The binder covers a surface of the DUF370 domain-containing protein from Clostridiaceae where largely hydrophobic strands lie beside a helix. The binder is a 66-residue minibinder whose second and third helices rest on this surface, while its C-terminal loop runs along one of the strands.

Target sequence: MFLHLGENIVVPIKDIIGIFDVENSMYSSDTIQFLRMAEEDGFVQRITKDKPKSFIIAEVDKKSKIYLSPISSSTLTKRSETLYYEP

Starting binder sequence: SELEAWVEEQMKILTEPQKRALRILMKFARKAKEGKSEEEKKEIEQVIRNPMIELIKQPEIFIDHQ

Structure prediction before any mutation:
Amino acid sequence: MFLHLGENIVVPIKDIIGIFDVENSMYSSDTIQFLRMAEEDGFVQRITKDKPKSFIIAEVDKKSKIYLSPISSSTLTKRSETLYYEP
Amino acid sequence: SELEAWVEEQMKILTEPQKRALRILMKFARKAKEGKSEEEKKEIEQVIRNPMIELIKQPEIFIDHQ
């Protein structure tokens, strides 16, 4: 089962470590700088040019990836629970 | 380093999901510091610490499926 993070980006649910809210708590200058640094180094994949709402940590084949998604953390979490238990 | 000492203290009180997330952030911190001056390394550690603190506080971590 895959979780859609926006655009054409999907991640296997089993590889997701955590989904975190960034909408209100990550506008500090330190957090913005962290995200900029990580994006420039290729560790963070910004899914859209829109303001990100969630921050997703995943590990695929022992490689760590971080995604910035325009979809809220609560929406992504609810979707992941629905996919896991309903289909 | 001061960041690594701080992380080690947090590991004593974190859940396993939180520990995994923090280890991944530490991997990124170490890689970001590769080839940097000591001043740049300290700046990187200062910048990374706040996101790590926020990860520890957030209750919505989805990892039970690994």

All structures and binding outcomes here come from prediction, and none has been measured. Each design is made from the best binder so far, called the reference, and compared with it. The starting binder is the first reference.

A quick pass on I63L predicts no effect on binding. In the binder's loop, Ile63 makes a backbone-to-backbone hydrogen bond with target Ile17, whereas Leu63 rests against target Ile16. Binder Glu43 also gains a hydrogen bond to target Gln33. The two similar hydrophobic side chains appear to serve equally well, and the reference stays.

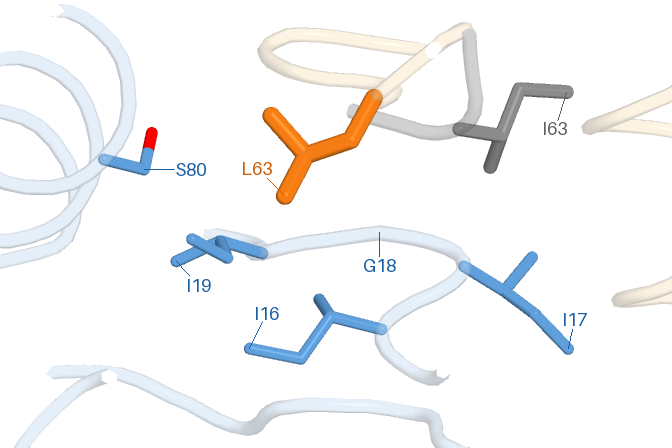
I63L near target Ile16, Ile17 and Ile19, with the old side chain gray, the new one orange and target residues blue. In every panel, a dashed line is a polar contact in that particular model; the text counts only contacts that most of the models share.

Judged against the reference, I48E leaves predicted binding unchanged. Ile48, in the binder's third helix, lies against target Phe34, and glutamate keeps that contact, presumably through its methylene groups. Small packing gains elsewhere accompany the loss of the salt bridge from binder Lys27 to target Glu59. The change is not kept.

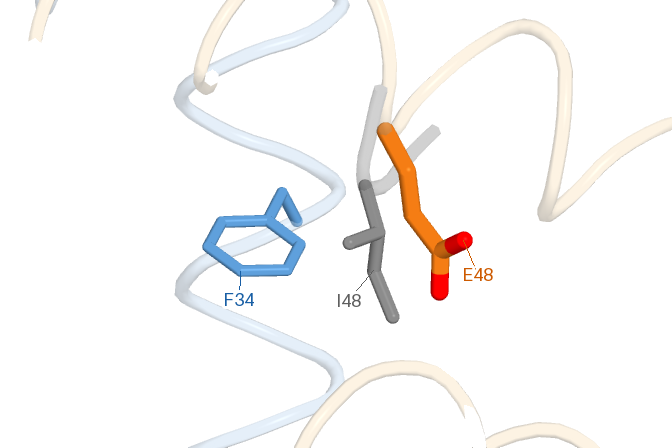
I48E beside target Phe34.

With E60K, the binder is expected to bind just as before. Its loop residue Glu60 only grazes target Ile19 and Ser73, and Lys60 finds no lasting partner. Reversing the charge probably matters little at so loosely engaged a position, and Glu60 stays.

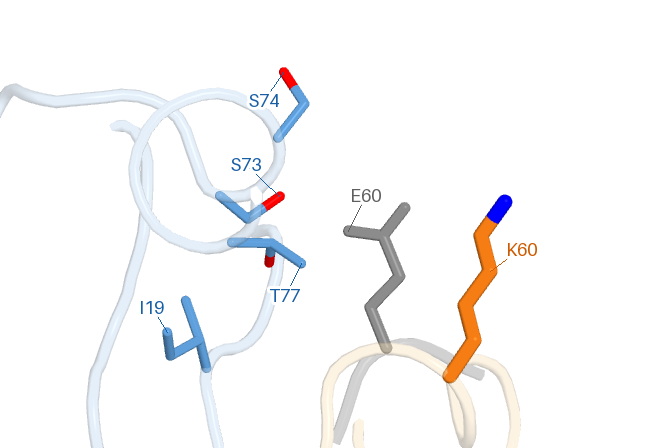
E60K with target Ile19, Ser73, Ser74 and Thr77.

At a glance, Q66K looks neutral for predicted binding. The binder's terminal Gln66 has no stable contact, and lysine merely brushes target Tyr84. Elsewhere, binder His65 leaves Tyr84 and binder Lys27 loses its salt bridge, with no evident net cost. The reference holds.

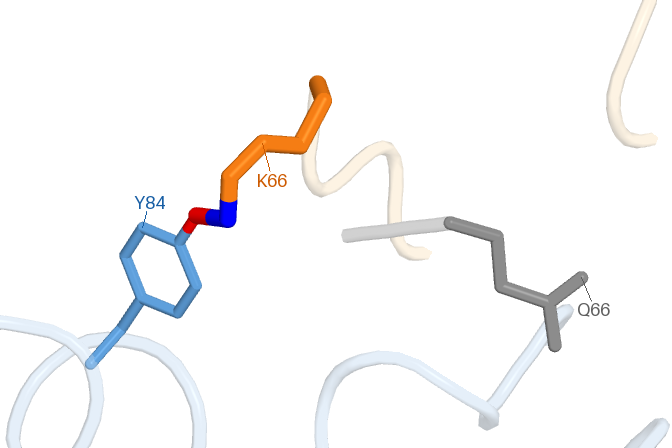
Q66K near target Tyr84, with the old binder laid onto the new pose.

Set against the reference, H65N makes no difference to modelled binding. His65, in the binder's loop, touches target Ile13, Lys14 and Tyr84. The smaller asparagine keeps only Lys14 but adds a hydrogen bond to its backbone, which may offset the lost packing. His65 is retained.

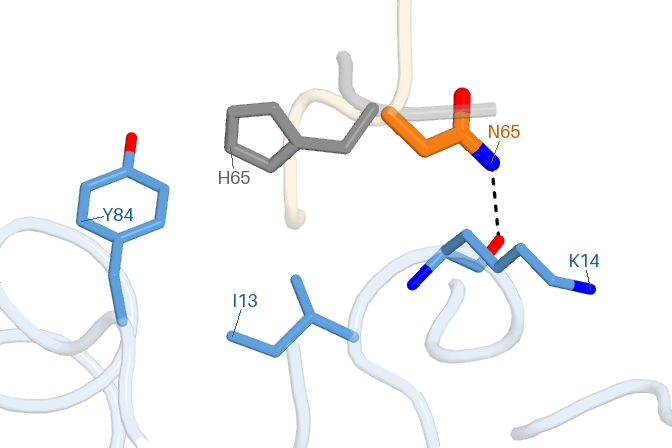
H65N with target Ile13, Lys14 and Tyr84.

With Q46K, predicted affinity stays where it is. In the binder's third helix, glutamine and lysine alike only skim target Asp30. The new positive charge could in principle pair with that carboxylate, but no salt bridge appears, and the change is dropped.

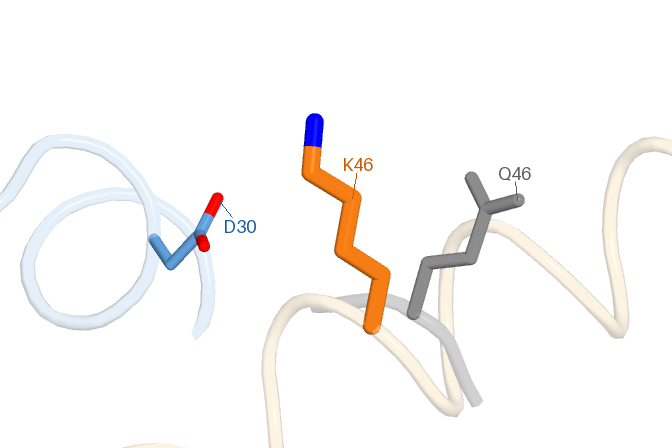
Q46K beside target Asp30.

A quick pass on K27N reads as binding-neutral in the prediction. Lys27, in the binder's second helix, forms a salt bridge with target Glu59, while the shorter, uncharged asparagine has no persistent contact. The bridge seems dispensable, consistent with its disappearance in earlier neutral designs. The reference is unchanged.

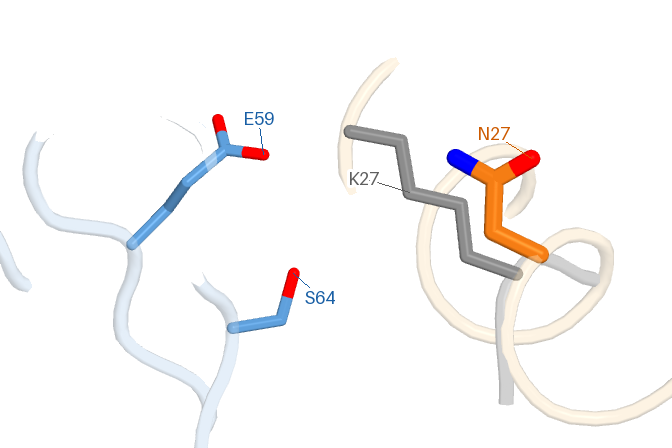
K27N with target Glu59 and Ser64.

Compared with the reference, H65I confers no change in computed binding. Isoleucine keeps the histidine's contacts with target Ile13 and Lys14 but not Tyr84. Nearby, binder Phe62 settles against target Gly18, and binder Ile63 loses its backbone bond to target Ile17. The loop seems to trade contacts evenly, and the change is set aside.

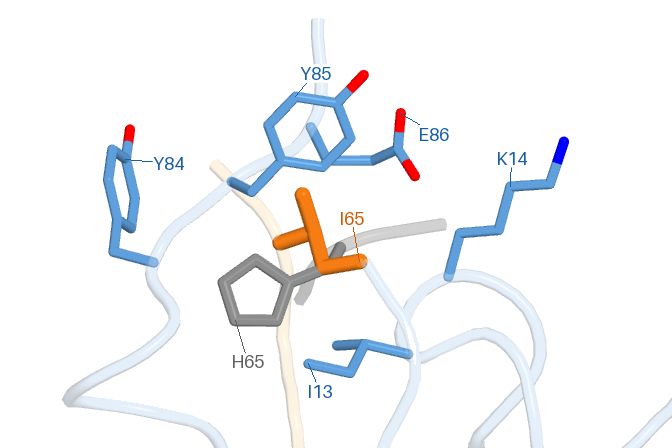
H65I among target Ile13, Lys14, Tyr84 and Tyr85.

With F62W, the binder is predicted to hold the target much as before. Its loop residue Phe62 lightly touches target Ile17 and Gly18, and the larger tryptophan lies against target Ile13, Ile17 and Ser80. The contacts do not explain why the added packing brings no benefit. Phe62 stays.

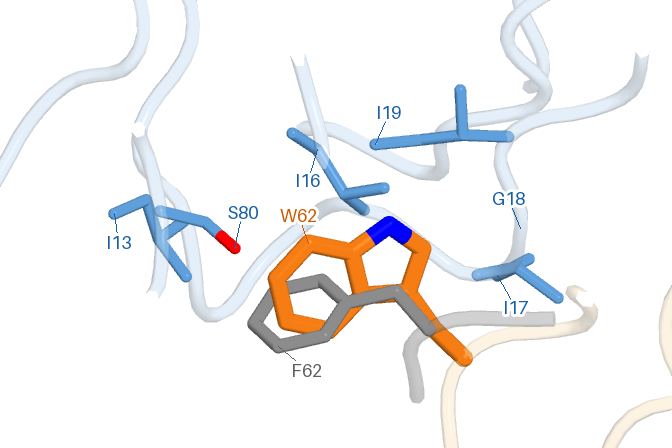
F62W with target Ile13, Ile17, Gly18 and Ser80.

A first look at L25F shows no shift in predicted binding. Leu25, in the binder's second helix, sits at the fringe of target Phe34, Phe55 and Ile66. Phenylalanine meets Phe34 more fully, but this aromatic contact apparently adds little, and the starting binder remains the reference.

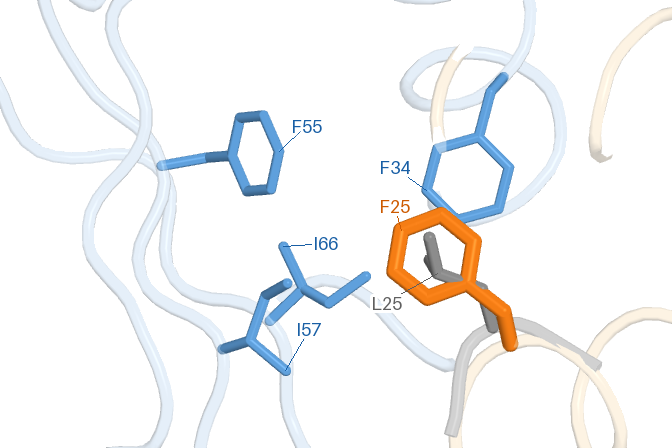
L25F among target Phe34, Phe55, Ile57 and Ile66.

Judged against the reference, I61N improves predicted binding. In the binder's loop, Ile61 only brushes the target strand from Ile17 to Phe20. Asn61 makes a backbone-to-backbone hydrogen bond with target Ile19 and nestles against Ile19 and Phe20. Binder His65 also gains hydrogen bonds to the backbone of target Lys14 and Ile16, though some contacts go, including the salt bridge of binder Lys27. Because the bond to Ile19 uses the main chain, the likely explanation is that replacing a beta-branched residue lets the loop align with the strand. This design becomes the reference.

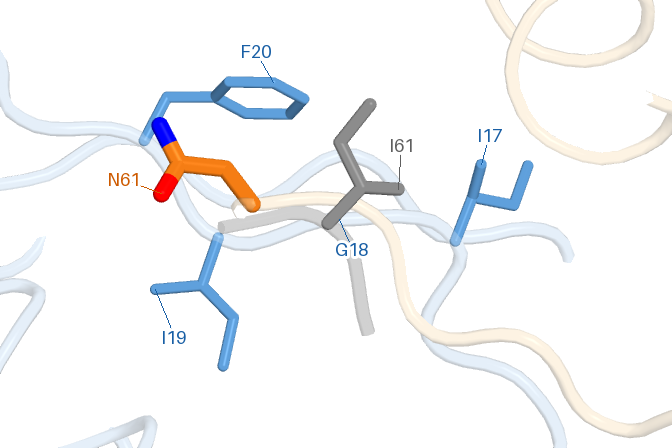
I61N alongside target Ile17, Gly18, Ile19 and Phe20.

With H65D, the binder is expected to bind about as well as the new reference. Binder His65 now hydrogen-bonds to the backbone of target Ile13, Lys14 and Ile16 and leans on Ile13 and Lys14. Aspartate maintains none of this, which suggests that the end of the loop contributes less than its contacts imply. The change is not carried forward.

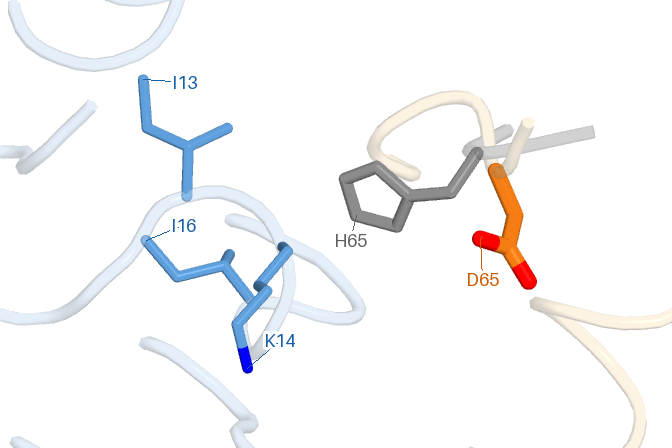
H65D with target Ile13, Lys14 and Ile16.

A quick pass on P51Q predicts a large gain in binding. Pro51, in the binder's third helix, sits against target Thr31 and Phe34. Glutamine keeps both contacts and adds a hydrogen bond to Thr31, while binder Ile24 regains its contact with target Ile17. The new bond may help, but proline also lacks the amide hydrogen that a regular helix needs, so its removal could be the main benefit. The reference now carries I61N+P51Q.

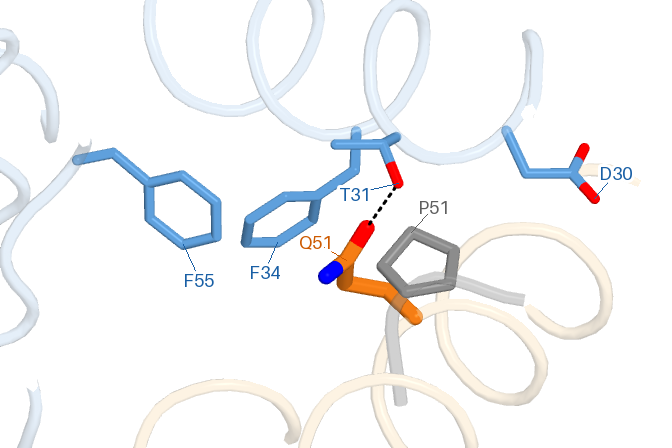
P51Q with target Asp30, Thr31 and Phe34.

Relative to the reference, F28V confers stronger modelled binding. Phe28, in the binder's second helix, contacts target Phe34, Phe43, Ser64 and Ile66. Valine keeps the two phenylalanines and exchanges the others for Met37 and Ala38 on the target helix. Binder Lys27 also reaches target Phe43, and binder Gln51 bonds to the backbone of target Thr31, although some packing against the strands is lost. The smaller side chain plausibly lets the binder seat more snugly against the target helix. F28V joins the reference.

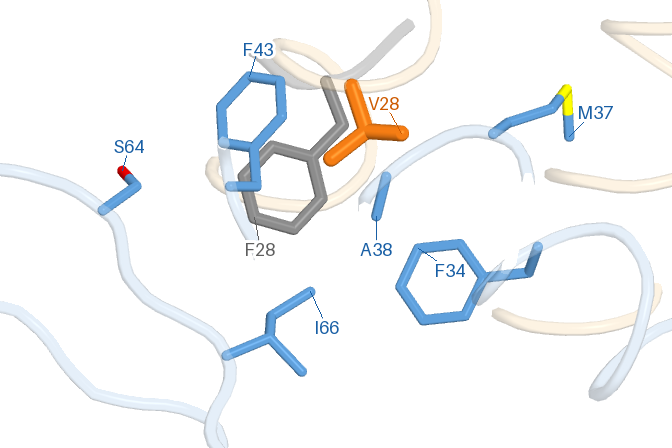
F28V among target Phe34, Met37, Ala38, Phe43, Ser64 and Ile66.

With F62Q, the binder is predicted to bind less tightly. In the current reference, binder Phe62 lies against target Ile17 and Phe20, and glutamine keeps only Phe20. Binder Val28 also loses target Met37, and binder Gln51 its bond to the backbone of target Thr31. A polar amide is probably a poor substitute for an aromatic ring on this hydrophobic strand, so Phe62 stays.

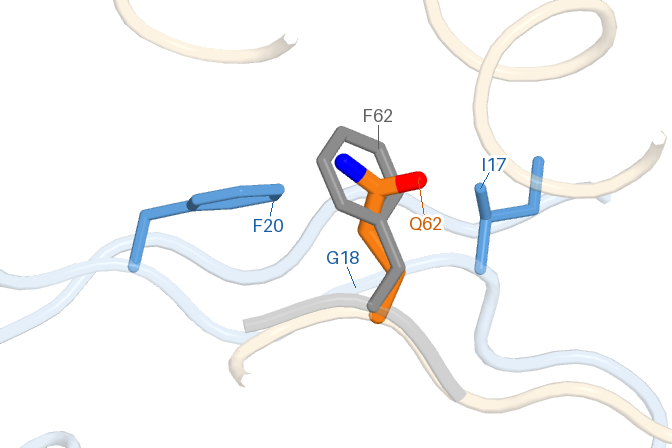
F62Q with target Ile17, Gly18 and Phe20.

On a quick check, N61D seems neutral for computed binding. Like asparagine, aspartate at this binder loop position makes the main-chain hydrogen bond with target Ile19 and touches target Phe20. This fits the idea that side-chain shape and backbone geometry matter more here than charge. Asn61 is retained.

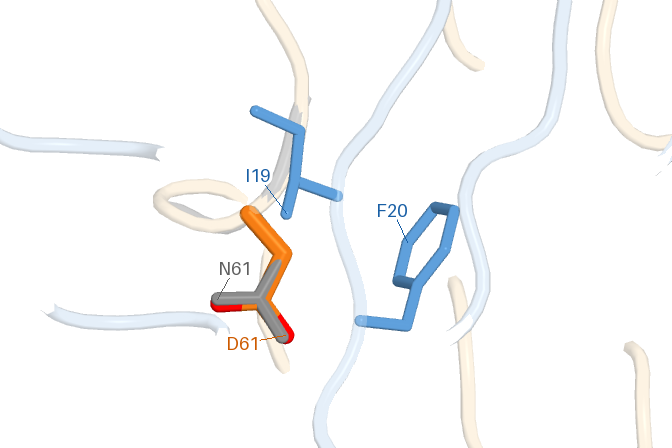
N61D beside target Ile19 and Phe20.

Judged against the reference, V28A sharply diminishes predicted binding. Binder Val28 contacts target Phe34, Met37, Ala38 and Phe43, but alanine reaches only Phe43. Binder Ala32 also parts from target Met37, and binder Val47 from target Asp30. A lone methyl group seems to underfill a site where phenylalanine may be too bulky. Val28 stays.

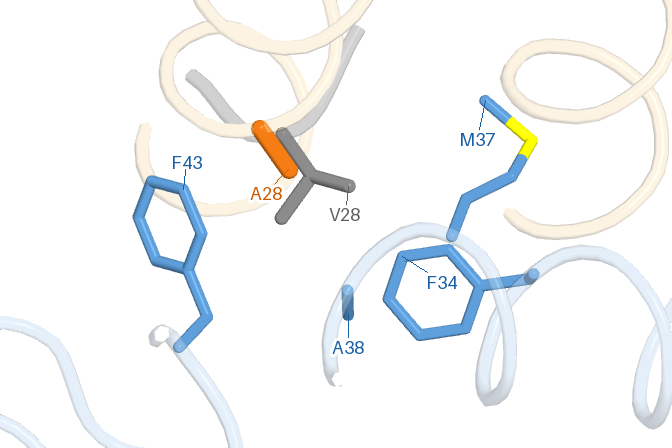
V28A among target Phe34, Met37, Ala38 and Phe43.

With Q51V, expected affinity is about the same. Binder Gln51 hydrogen-bonds to the side chain and backbone of target Thr31, whereas valine gives up those bonds and rests on target Asp30 and Phe34. The earlier gain at this position therefore more likely comes from removing proline than from hydrogen bonding. The reference keeps Gln51.

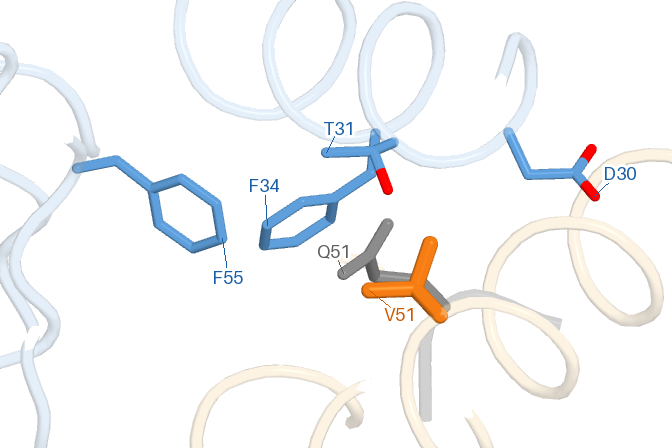
Q51V with target Asp30, Thr31 and Phe34.

A quick pass on R20K predicts no change in binding. Arg20, in the binder's second helix, lies along target Ile17 and forms a salt bridge with target Glu59. Lysine preserves the packing without the bridge, again suggesting that pairing with Glu59 is worth little. Arg20 stays.

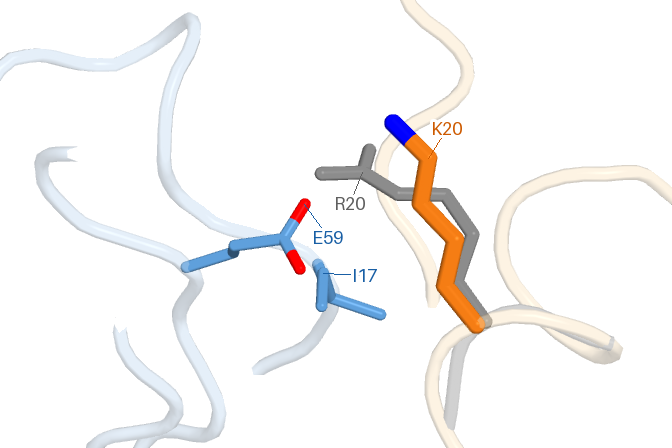
R20K with target Ile17 and Glu59.

The best design overall carries F28V+P51Q+I61N. Its predicted binding is far better than that of the starting binder, and its interface is modelled with confidence.

Final binder sequence: SELEAWVEEQMKILTEPQKRALRILMKVARKAKEGKSEEEKKEIEQVIRNQMIELIKQPENFIDHQ

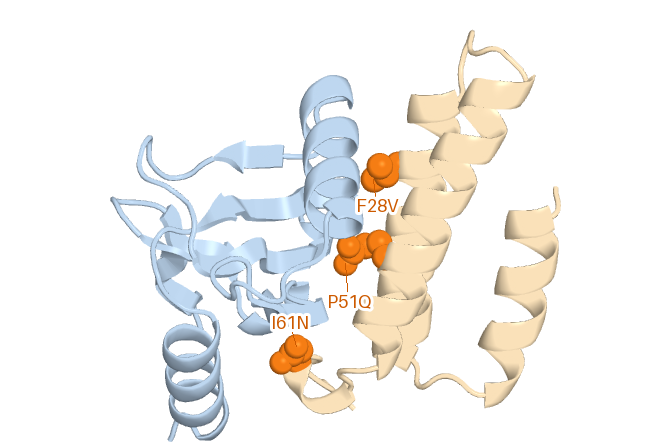
The final complex, with the target pale blue, the binder pale orange and the side chains changed by F28V+P51Q+I61N as orange spheres.

The predictions favor a binder that engages both the target helix around Phe34 and the target strand from Ile17 to Phe20. On the helix side, binder position 28 does best with a medium-sized hydrophobic residue, with valine ranking above phenylalanine and far above alanine. Binder Leu25, Ile44, Val47 and Ile48 add nonpolar cover over target Phe34 and Met37, although position 48 tolerates glutamate. At binder position 51, glutamine and valine serve about equally.

Along the strand, the predictions favor asparagine or aspartate at binder position 61, where the backbone pairs with target Ile19, and an aromatic side chain at position 62 against target Ile17 and Phe20. Salt bridges to target Glu59 appear optional, and the changes tried at binder positions 46, 60, 65 and 66 make little difference. The binder residues to avoid are proline at 51, isoleucine at 61, glutamine at 62, and a side chain as small as alanine or as bulky as phenylalanine at 28.